A lysine in a short loop is the hallmark of the glycine cleavage system protein GcvH, since it normally carries the protein's lipoyl cofactor. The target here was GcvH from Christensenella, possibly a single domain of it, and the binder was an antibody Fv. All structures and effects on binding described here were predicted by computer, and none was measured at the bench.

Target sequence: MNAPENLRYTQTHEWIAFTQDGKAKIGITDYAQQVLGDVVYVSLPHSGEEYKKGDIFADVESVKTEAEIYMPMDGKILTANMALVEQPQRVNEDAYGSWLVEVRGLKDEGLLGAAEYEKFVEALSTNG

Starting Fv: VH: DVQLVESGGGLVQPGGSRKLSCSASGFTLGSYRMHWVRQAPEKGLEWVAYISKGSQLSYYADTVKGRFTISRDDPKNTLFLQMTSLRSEDTAMYYCVRTTKSRRGSFISFWGQGTTLTVSS VL: DIVMTQATSSVPVTPGESVSISCRSSKSLLNMKRIDKLYWFLQRPGQSPQLLIYRASNRESGVPDRFSGSGSGTAFTLTISRLEAEDVGVYYCMQNLERPLTFGAGTKLELK

A model of the two together, with the target as the first chain:
């Protein structure tokens, strides 16, 4: 497990990359894409849409199942990564490079660091 | 008012073909993922098929895979189920089923009136 | 395929009483987001199924508050308090964790 140190994480398996001026990118973790299996479909929001914490803003679908992706905090969609709509398998190939949306309004509060997230995932996937 | 009205059922001989239609009104069909679900007499509910928004993906129950094709004509607000190589076990009431909007998740919620298909020799 | 089991097929009821309906799944319905992908439907006589409860415990819009869902993982309960005559019909649980979507066999409530 190699969660990047420069990202922040949620217990629902989103990663957040903060940049500046309250901007952030959101994607799903490598653990999440492994659990989903081969991703065949991604549904993304439109620019300018506003979401409250806990709203579903995107869907990632595999052959087996669907994952709803939750907004970790109130935020506004600046850009959706439309390249993923055309090539959804990129989520499996490079989870941490495959951002779903860029948003404004997120703060680095109440989020997990990489070490905390890796310990959280180890507890979920333990053999015992 | 939101409505889903299925049609095209009736009596068909084994090995035959039939195309079911589902006419939507009161909402834009193209904004929703859609399903077909069937209910045989004295049998439970069985999921049959799924189609994504934009018709990019379709999935089928193993019992109908290769024989049934789900499709949609969003400009005409209509969903279809093309059925071929029909068998007696395909006899059922067929429901067109709409999902919810994405903010609450996408799950089956609103069911049409149903149309009965009878496959009998 | 995930097997959904409703052990009780029929329950005779009297208006005003409280009734509980059980549903069990062959595997946990709790997804990686910690959401139970369990849904309850009511099919009244001669009608199409109607969604009552989504994600184990949330009432769909327009569903009276006498309907409540509880449980998690592999065991779920639908409770109807102060049952009304219009609540008779067949209650189905369904899982949406994995394709194929699967339903319980149903539990019929009928007036005594």
């Amino acid at each position: 497990m190699n969660a990047p140190e420069n990202l922040r994480y949620t217990q629902t398996h989103e990663w957040i990359a903060f940049t500046q001026d309250g901007k952030a990118k959101i994607g799903i973790t490598d653990y999440a894409q492994q659990v989903l299996g081969d991703v065949v479909y991604v549904s993304l929001p439109h620019s300018g849409e506003e979401y409250k914490k806990g709203d579903i803003f995107a869907d990632v679908e595999s052959v087996k199942t669907e994952a709803e992706i939750y907004m970790p905090m109130d935020g506004k969609i600046l850009t959706a990564n439309m390249a993923l709509v055309e090539q959804p398998q990129r989520v499996n190939e490079d989870a941490y490079g495959s951002w779903l949306v860029e948003v404004r309004g997120l703060k680095d509060e109440g989020l997990l660091g990489a070490a905390e997230y890796e310990k959280f995932v180890e507890a979920l996937s333990t053999n015992g | 008012d939101v409505q889903l009205v299925e049609s095209g059922g009736g009596l068909v001989q084994p090995g035959g073909s039939r195309k079911l239609s589902c006419s939507a009104s009161g909402f834009t069909l193209g904004s929703y993922r859609m399903h077909w679900v069937r209910q045989a007499p004295e049998k439970g509910l069985e999921w049959v098929a799924y189609i994504s928004k934009g018709s990019q993906l379709s999935y089928y129950a193993d019992t109908v895979k290769g024989r049934f094709t789900i499709s949609r004509d969003d400009p005409k607000n209509t969903l279809f189920l093309q059925m071929t190589s029909l068998r007696s076990e395909d006899t059922a009431m067929y429901y067109c089923v709409r999902t919810t909007k994405s903010r609450r998740g996408s799950f089956i919620s609103f069911w049409g009136q149903g149309t009965t298909l009878t496959v009998s020799s | 395929d995930i097997v959904m089991t409703q052990a009780t097929s029929s329950v005779p009821v009297t208006p005003g009483e409280s009734v509980s309906i059980s549903c069990r799944s062959s595997k946990s319905l709790l997804n990686m987001k910690r959401i139970d992908k369990l849904y309850w439907f009511l099919q009244r006589p001669g009608q199409s199924p109607q969604l009552l409860i989504y994600r184990a415990s949330n009432r769909e819009s327009g569903v009276p508050d006498r309907f409540s869902g509880s449980g998690s993982g592999t065991a779920f309960t639908l409770t109807i308090s102060r049952l009304e005559a219009e609540d008779v019909g067949v209650y189905y649980c369904m899982q949406n964790l994995e394709r194929p979507l699967t339903f319980g066999a149903g539990t019929k409530l009928e007036l005594k």

Numbering runs sequentially along each chain rather than by an antibody scheme. At the start, the heavy chain lay against the target's strands, while the light chain reached from the loop bearing target Lys64 to the helix around Val35.

Light-chain E98D was predicted to leave binding about the same. In CDR-L3, Glu98 had only grazed target Lys64 and Thr65. The shorter Asp kept the negative charge and rested against Lys64, but the swap was not kept.

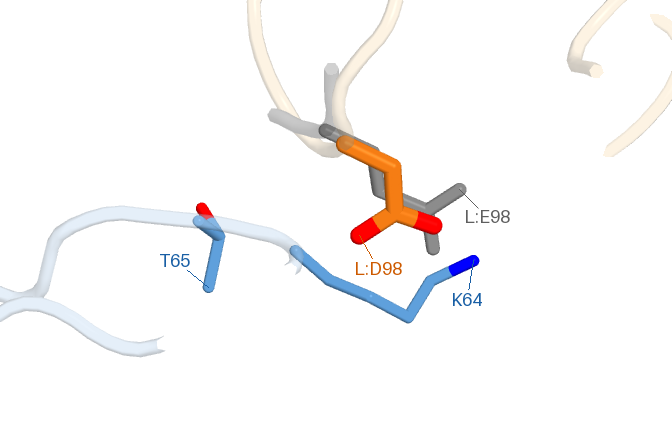
Light-chain E98D beside target Lys64 and Thr65, with the old side chain gray, the new one orange and target residues blue. In every panel, a dashed line is a polar contact in that particular model; the text goes by what most predictions agree on, which may be fewer bonds.

Heavy-chain K53Q made no real difference to predicted binding. Lys and Gln at this CDR-H2 position both just brushed target Tyr41 and Ser43, so the charge probably had little to do there. Lys53 stayed.

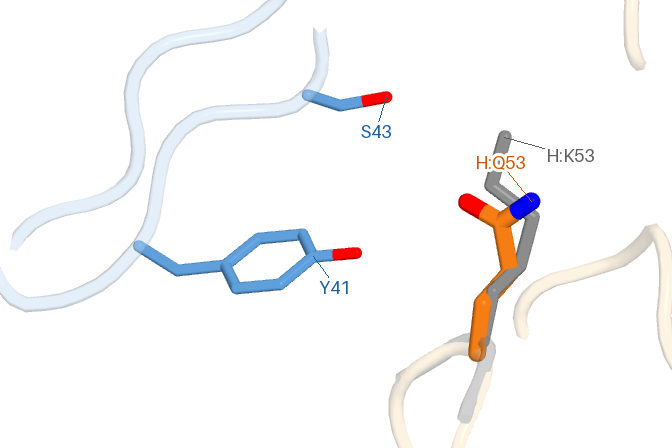
Heavy-chain K53Q near target Tyr41 and Ser43.

With heavy-chain R33V + light-chain M32F, predicted binding held level. Val33 in CDR-H1 gave up Arg's salt bridge to target Asp59. Phe32 in CDR-L1 lost Met's backbone hydrogen bond to target His13, but still covered His13, Ala32, Val35 and Leu36 and added Ala67. A loss and a gain may have cancelled, and neither swap was adopted.

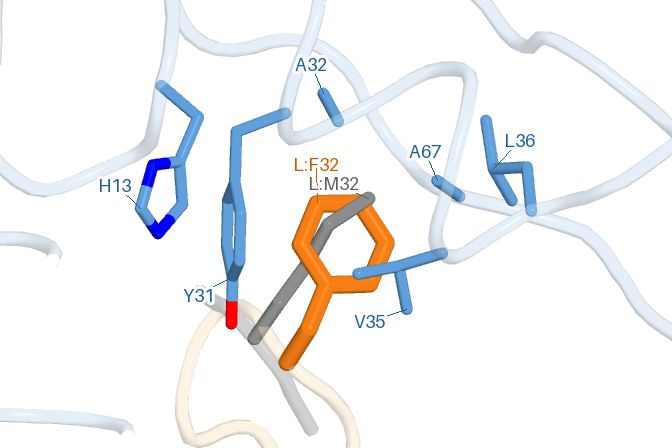
Light-chain M32F among target His13, Tyr31, Ala32, Val35, Leu36 and Ala67.

Light-chain M32V + R99K was predicted to weaken binding. The small Val32 reached only target Val35. In CDR-L3, Lys99 kept the salt bridge to target Glu61 and the backbone pairing with Lys64, but lost Arg's links to Glu66 and the backbone of Ser62 and Val63. Either loss could explain the rejection.

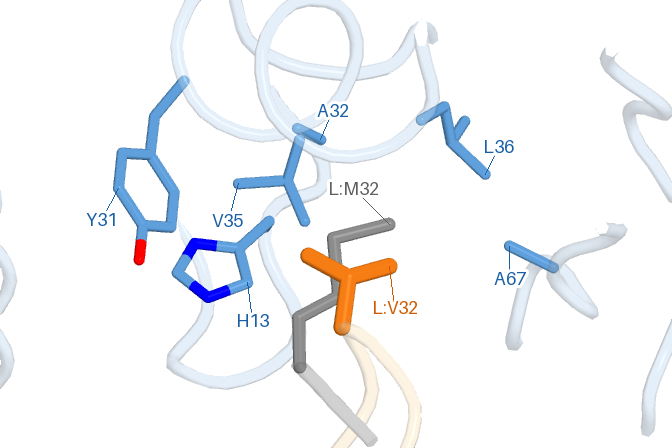
Light-chain M32V with target His13, Tyr31, Ala32, Val35, Leu36 and Ala67.

Predicted binding hardly moved with light-chain I35M. The longer Met in CDR-L1 settled against target Tyr70, which Ile had only skimmed, but this apparently added too little, and Ile35 remained.

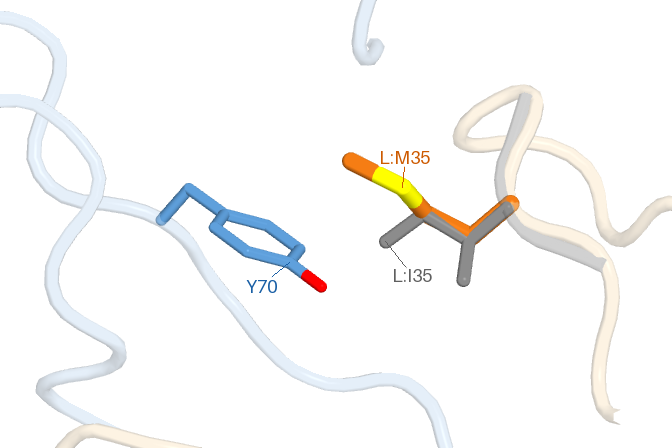
Light-chain I35M next to target Tyr70.

For heavy-chain Y59G + light-chain M32I, the prediction was weaker binding. Gly59 in CDR-H2 removed a ring that had lightly touched target Val40 and Glu61 to Val63. Ile32 lost target Leu36 and the backbone hydrogen bond to His13. Both swaps thinned the interface, their shares could not be separated, and both were dropped.

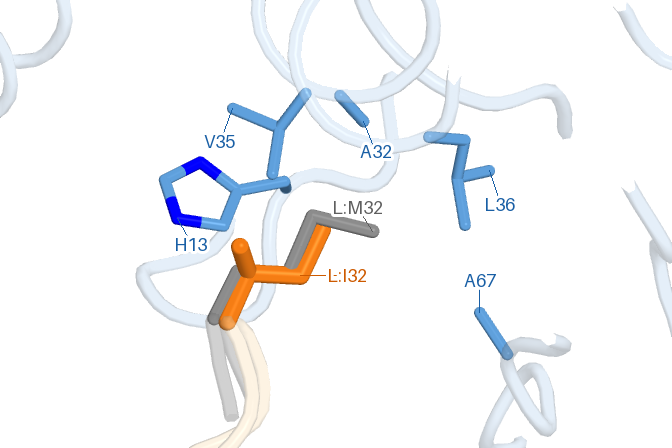
Light-chain M32I facing target His13, Ala32, Val35, Leu36 and Ala67.

Light-chain K33Q was predicted to strengthen binding, and this variant became the best design so far. Like Lys, Gln33 in CDR-L1 lay against target Thr12 and Tyr70 and hydrogen-bonded to the Thr12 backbone. It traded the salt bridge with Glu14 for a hydrogen bond to the Glu68 backbone. Bridging separate stretches of backbone with a neutral amide seemed worth more than the ion pair.

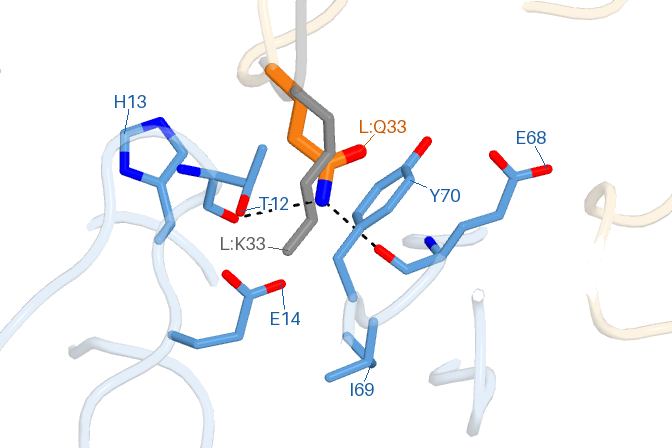
Light-chain K33Q with target Thr12, His13, Glu14, Glu68, Ile69 and Tyr70.

Heavy-chain L57P left predicted binding essentially unchanged. Pro in CDR-H2 met target Val40, Tyr41 and Glu61 just as Leu had. Contacts elsewhere came and went, with heavy-chain Ser52 gaining a hydrogen bond to Glu61 and light-chain Arg99 losing its salt bridge to it. The swap was set aside.

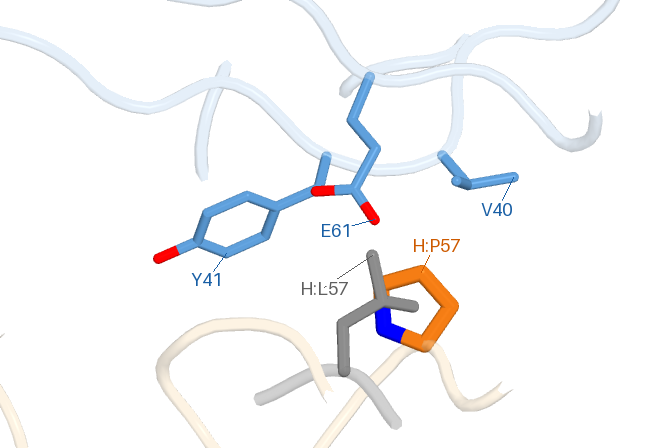
Heavy-chain L57P against target Val40, Tyr41 and Glu61.

Heavy-chain S52N + S106F was also predicted to bind about as well as the best design so far. Asn52 in CDR-H2 loosened Ser's contact with target Tyr41. Phe106 in CDR-H3 kept the backbone hydrogen bond to target Glu68 and leaned on Asp59, which heavy-chain Arg33 now touched less closely. These changes may have offset each other, and the pair was not retained.

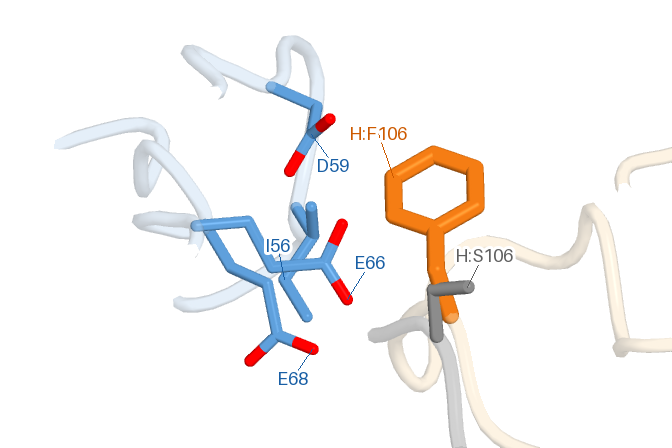
Heavy-chain S106F near target Ile56, Asp59, Glu66 and Glu68.

Light-chain L97F had no appreciable effect on predicted binding. Both residues held target Thr65 through a backbone hydrogen bond from CDR-L3, so the side chain likely mattered little. Leu97 stayed.

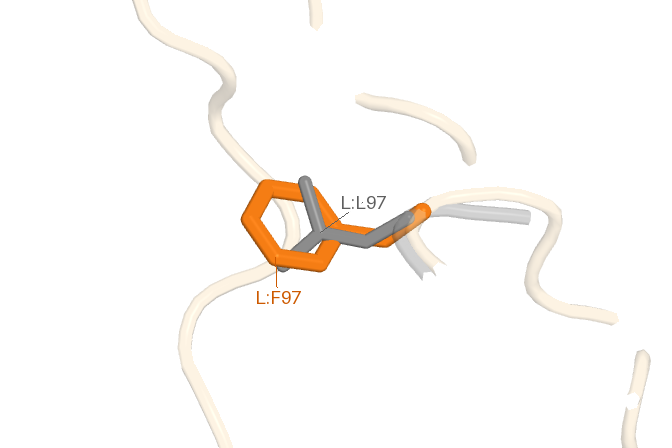
Light-chain L97F, with no target residue close enough to be drawn.

Heavy-chain L57I + light-chain M32F was predicted to strengthen binding, and both swaps were carried forward. Ile57 stayed on target Val40 and Tyr41 but left Glu61. Phe32 extended Met's coverage to target Ala67, this time keeping the backbone hydrogen bond to His13. A broad ring plausibly suits this mostly nonpolar patch, although neither swap was tested alone.

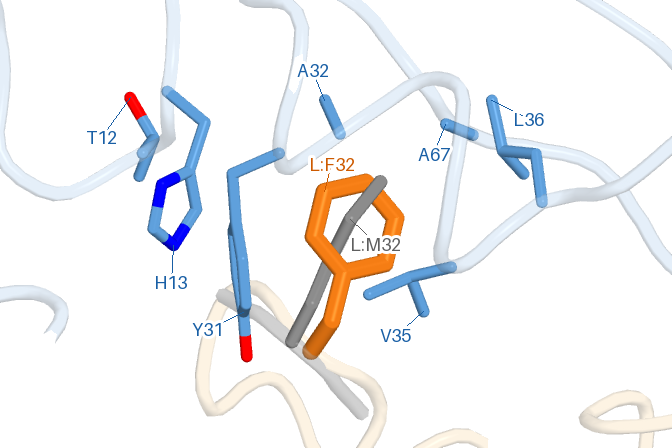
Light-chain M32F among target Thr12, His13, Tyr31, Ala32, Val35, Leu36 and Ala67.

Light-chain F32R was predicted to weaken binding sharply and was discarded. Arg kept most of Phe's contacts but lost target Leu36, as Val and Ile had, and heavy-chain Tyr50 eased away from target Glu61. The likely cost was placing a charge among nonpolar side chains with no salt bridge to compensate.

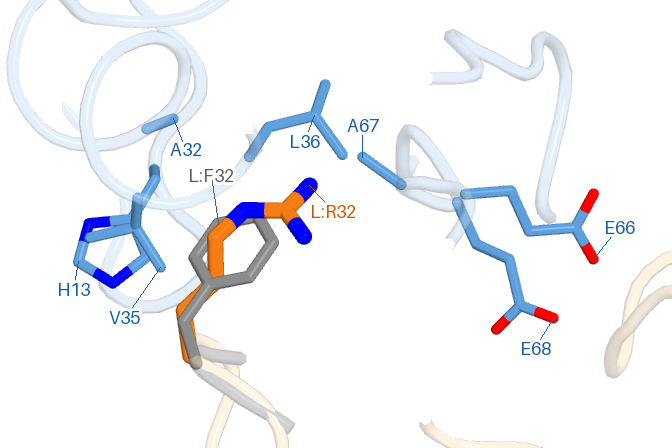
Light-chain F32R with target His13, Ala32, Val35, Leu36, Glu66, Ala67 and Glu68.

With heavy-chain R33K + S106F, predicted binding strengthened, giving a new best design so far. Lys33 kept the salt bridges that Arg had by then formed with target Asp59, Glu61 and Glu66, and also touched Tyr41. Phe106 spread over target Ile56, Ala58 and Asp59, where Ser had offered only the backbone hydrogen bond to Glu68. Light-chain Glu98 also gained a salt bridge to target Lys64, while a few other contacts lapsed. The slimmer Lys may have left room for the ring, but the gain belonged to the pair.

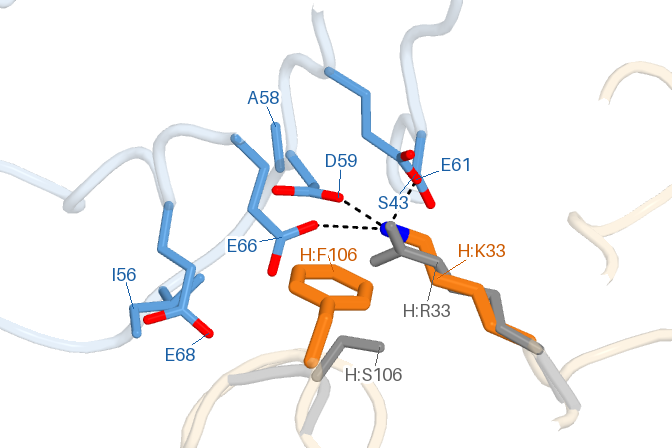
Heavy-chain R33K + S106F with target Ser43, Ile56, Ala58, Asp59, Glu61, Glu66 and Glu68.

A large loss of predicted binding came with light-chain Q33R + R99W, and the variant was rejected. Arg33 kept Gln's hydrogen bonds and added target Tyr70 and a salt bridge to Glu14. Trp99 kept only the backbone pairing with target Lys64, losing Glu61, Ser62 and Val63. The contacts pointed to Trp99 as the likelier cause, though it was not isolated.

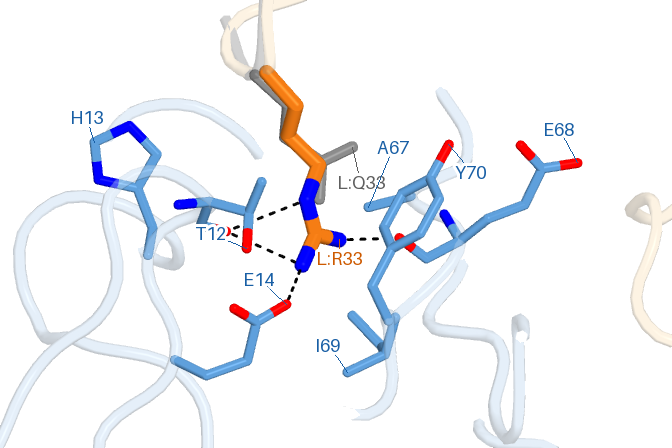
Light-chain Q33R near target Thr12, His13, Glu14, Ala67, Glu68, Ile69 and Tyr70.

Heavy-chain K53V + R103D was predicted to weaken binding. Val53 could not make the hydrogen bond that Lys now had with target Ser43. Asp103 in CDR-H3 kept the backbone pairing with target Ile56, but lost Tyr51 and the Glu50 backbone and brought a negative charge close to Asp55. Repulsion probably contributed, and neither swap was kept.

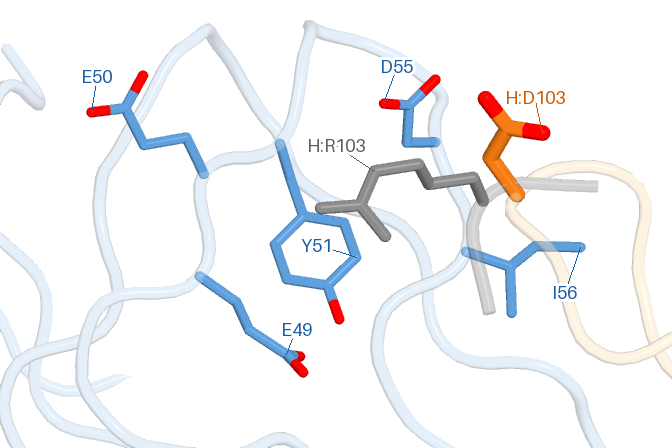
Heavy-chain R103D beside target Glu49, Glu50, Tyr51, Asp55 and Ile56.

Light-chain K37R left predicted binding much as it was. Arg in CDR-L1 formed salt bridges with target Glu66 and Glu68, which Lys had scarcely reached. The contacts did not explain why this brought no gain, and Lys37 remained.

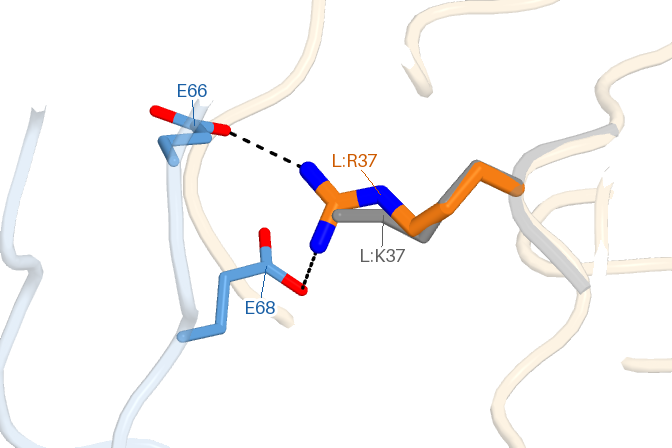
Light-chain K37R with target Glu66 and Glu68.

The best design overall carried heavy-chain R33K + L57I + S106F and light-chain M32F + K33Q. It was predicted to bind far more strongly than the starting Fv, with a confidently modelled interface.

Final Fv: VH: DVQLVESGGGLVQPGGSRKLSCSASGFTLGSYKMHWVRQAPEKGLEWVAYISKGSQISYYADTVKGRFTISRDDPKNTLFLQMTSLRSEDTAMYYCVRTTKSRRGFFISFWGQGTTLTVSS VL: DIVMTQATSSVPVTPGESVSISCRSSKSLLNFQRIDKLYWFLQRPGQSPQLLIYRASNRESGVPDRFSGSGSGTAFTLTISRLEAEDVGVYYCMQNLERPLTFGAGTKLELK

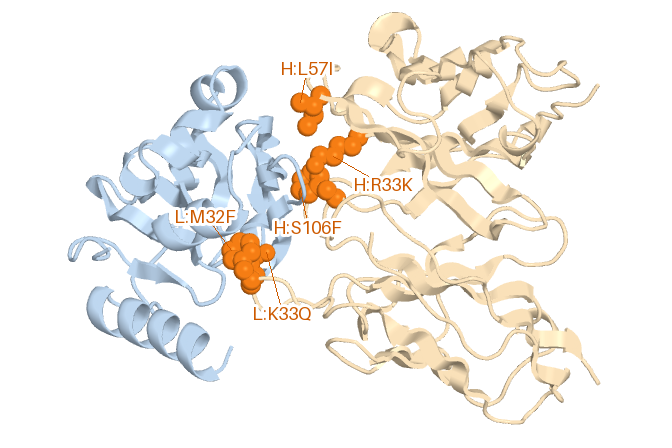
The final complex, with the target pale blue, the binder pale orange and side chains that differ from the start as orange spheres.

On this target, the predictions favored a large nonpolar residue, such as Phe, at light-chain position 32, reaching target Leu36 as well as His13, Ala32 and Val35. Next to it, they favored Gln at light-chain 33, bonded to the backbone of target Thr12 and Glu68. The acidic strands were best met by positive side chains: Lys at heavy-chain 33 for target Asp59, Glu61 and Glu66, Arg at light-chain 99 for Glu61 and the adjoining loop backbone, and Arg at heavy-chain 103 near Asp55. Phe at heavy-chain 106, over target Ile56 and Ala58, and Ile at heavy-chain 57, against Tyr41, completed the interface, though each helped only as part of a pair.

The predictions argued most directly against Arg at light-chain 32. From paired swaps, they also disfavored short branched residues there, replacing light-chain Arg99, and placing an acid beside target Asp55. Extra salt bridges alone did not reliably improve predicted binding, even on so acidic a surface.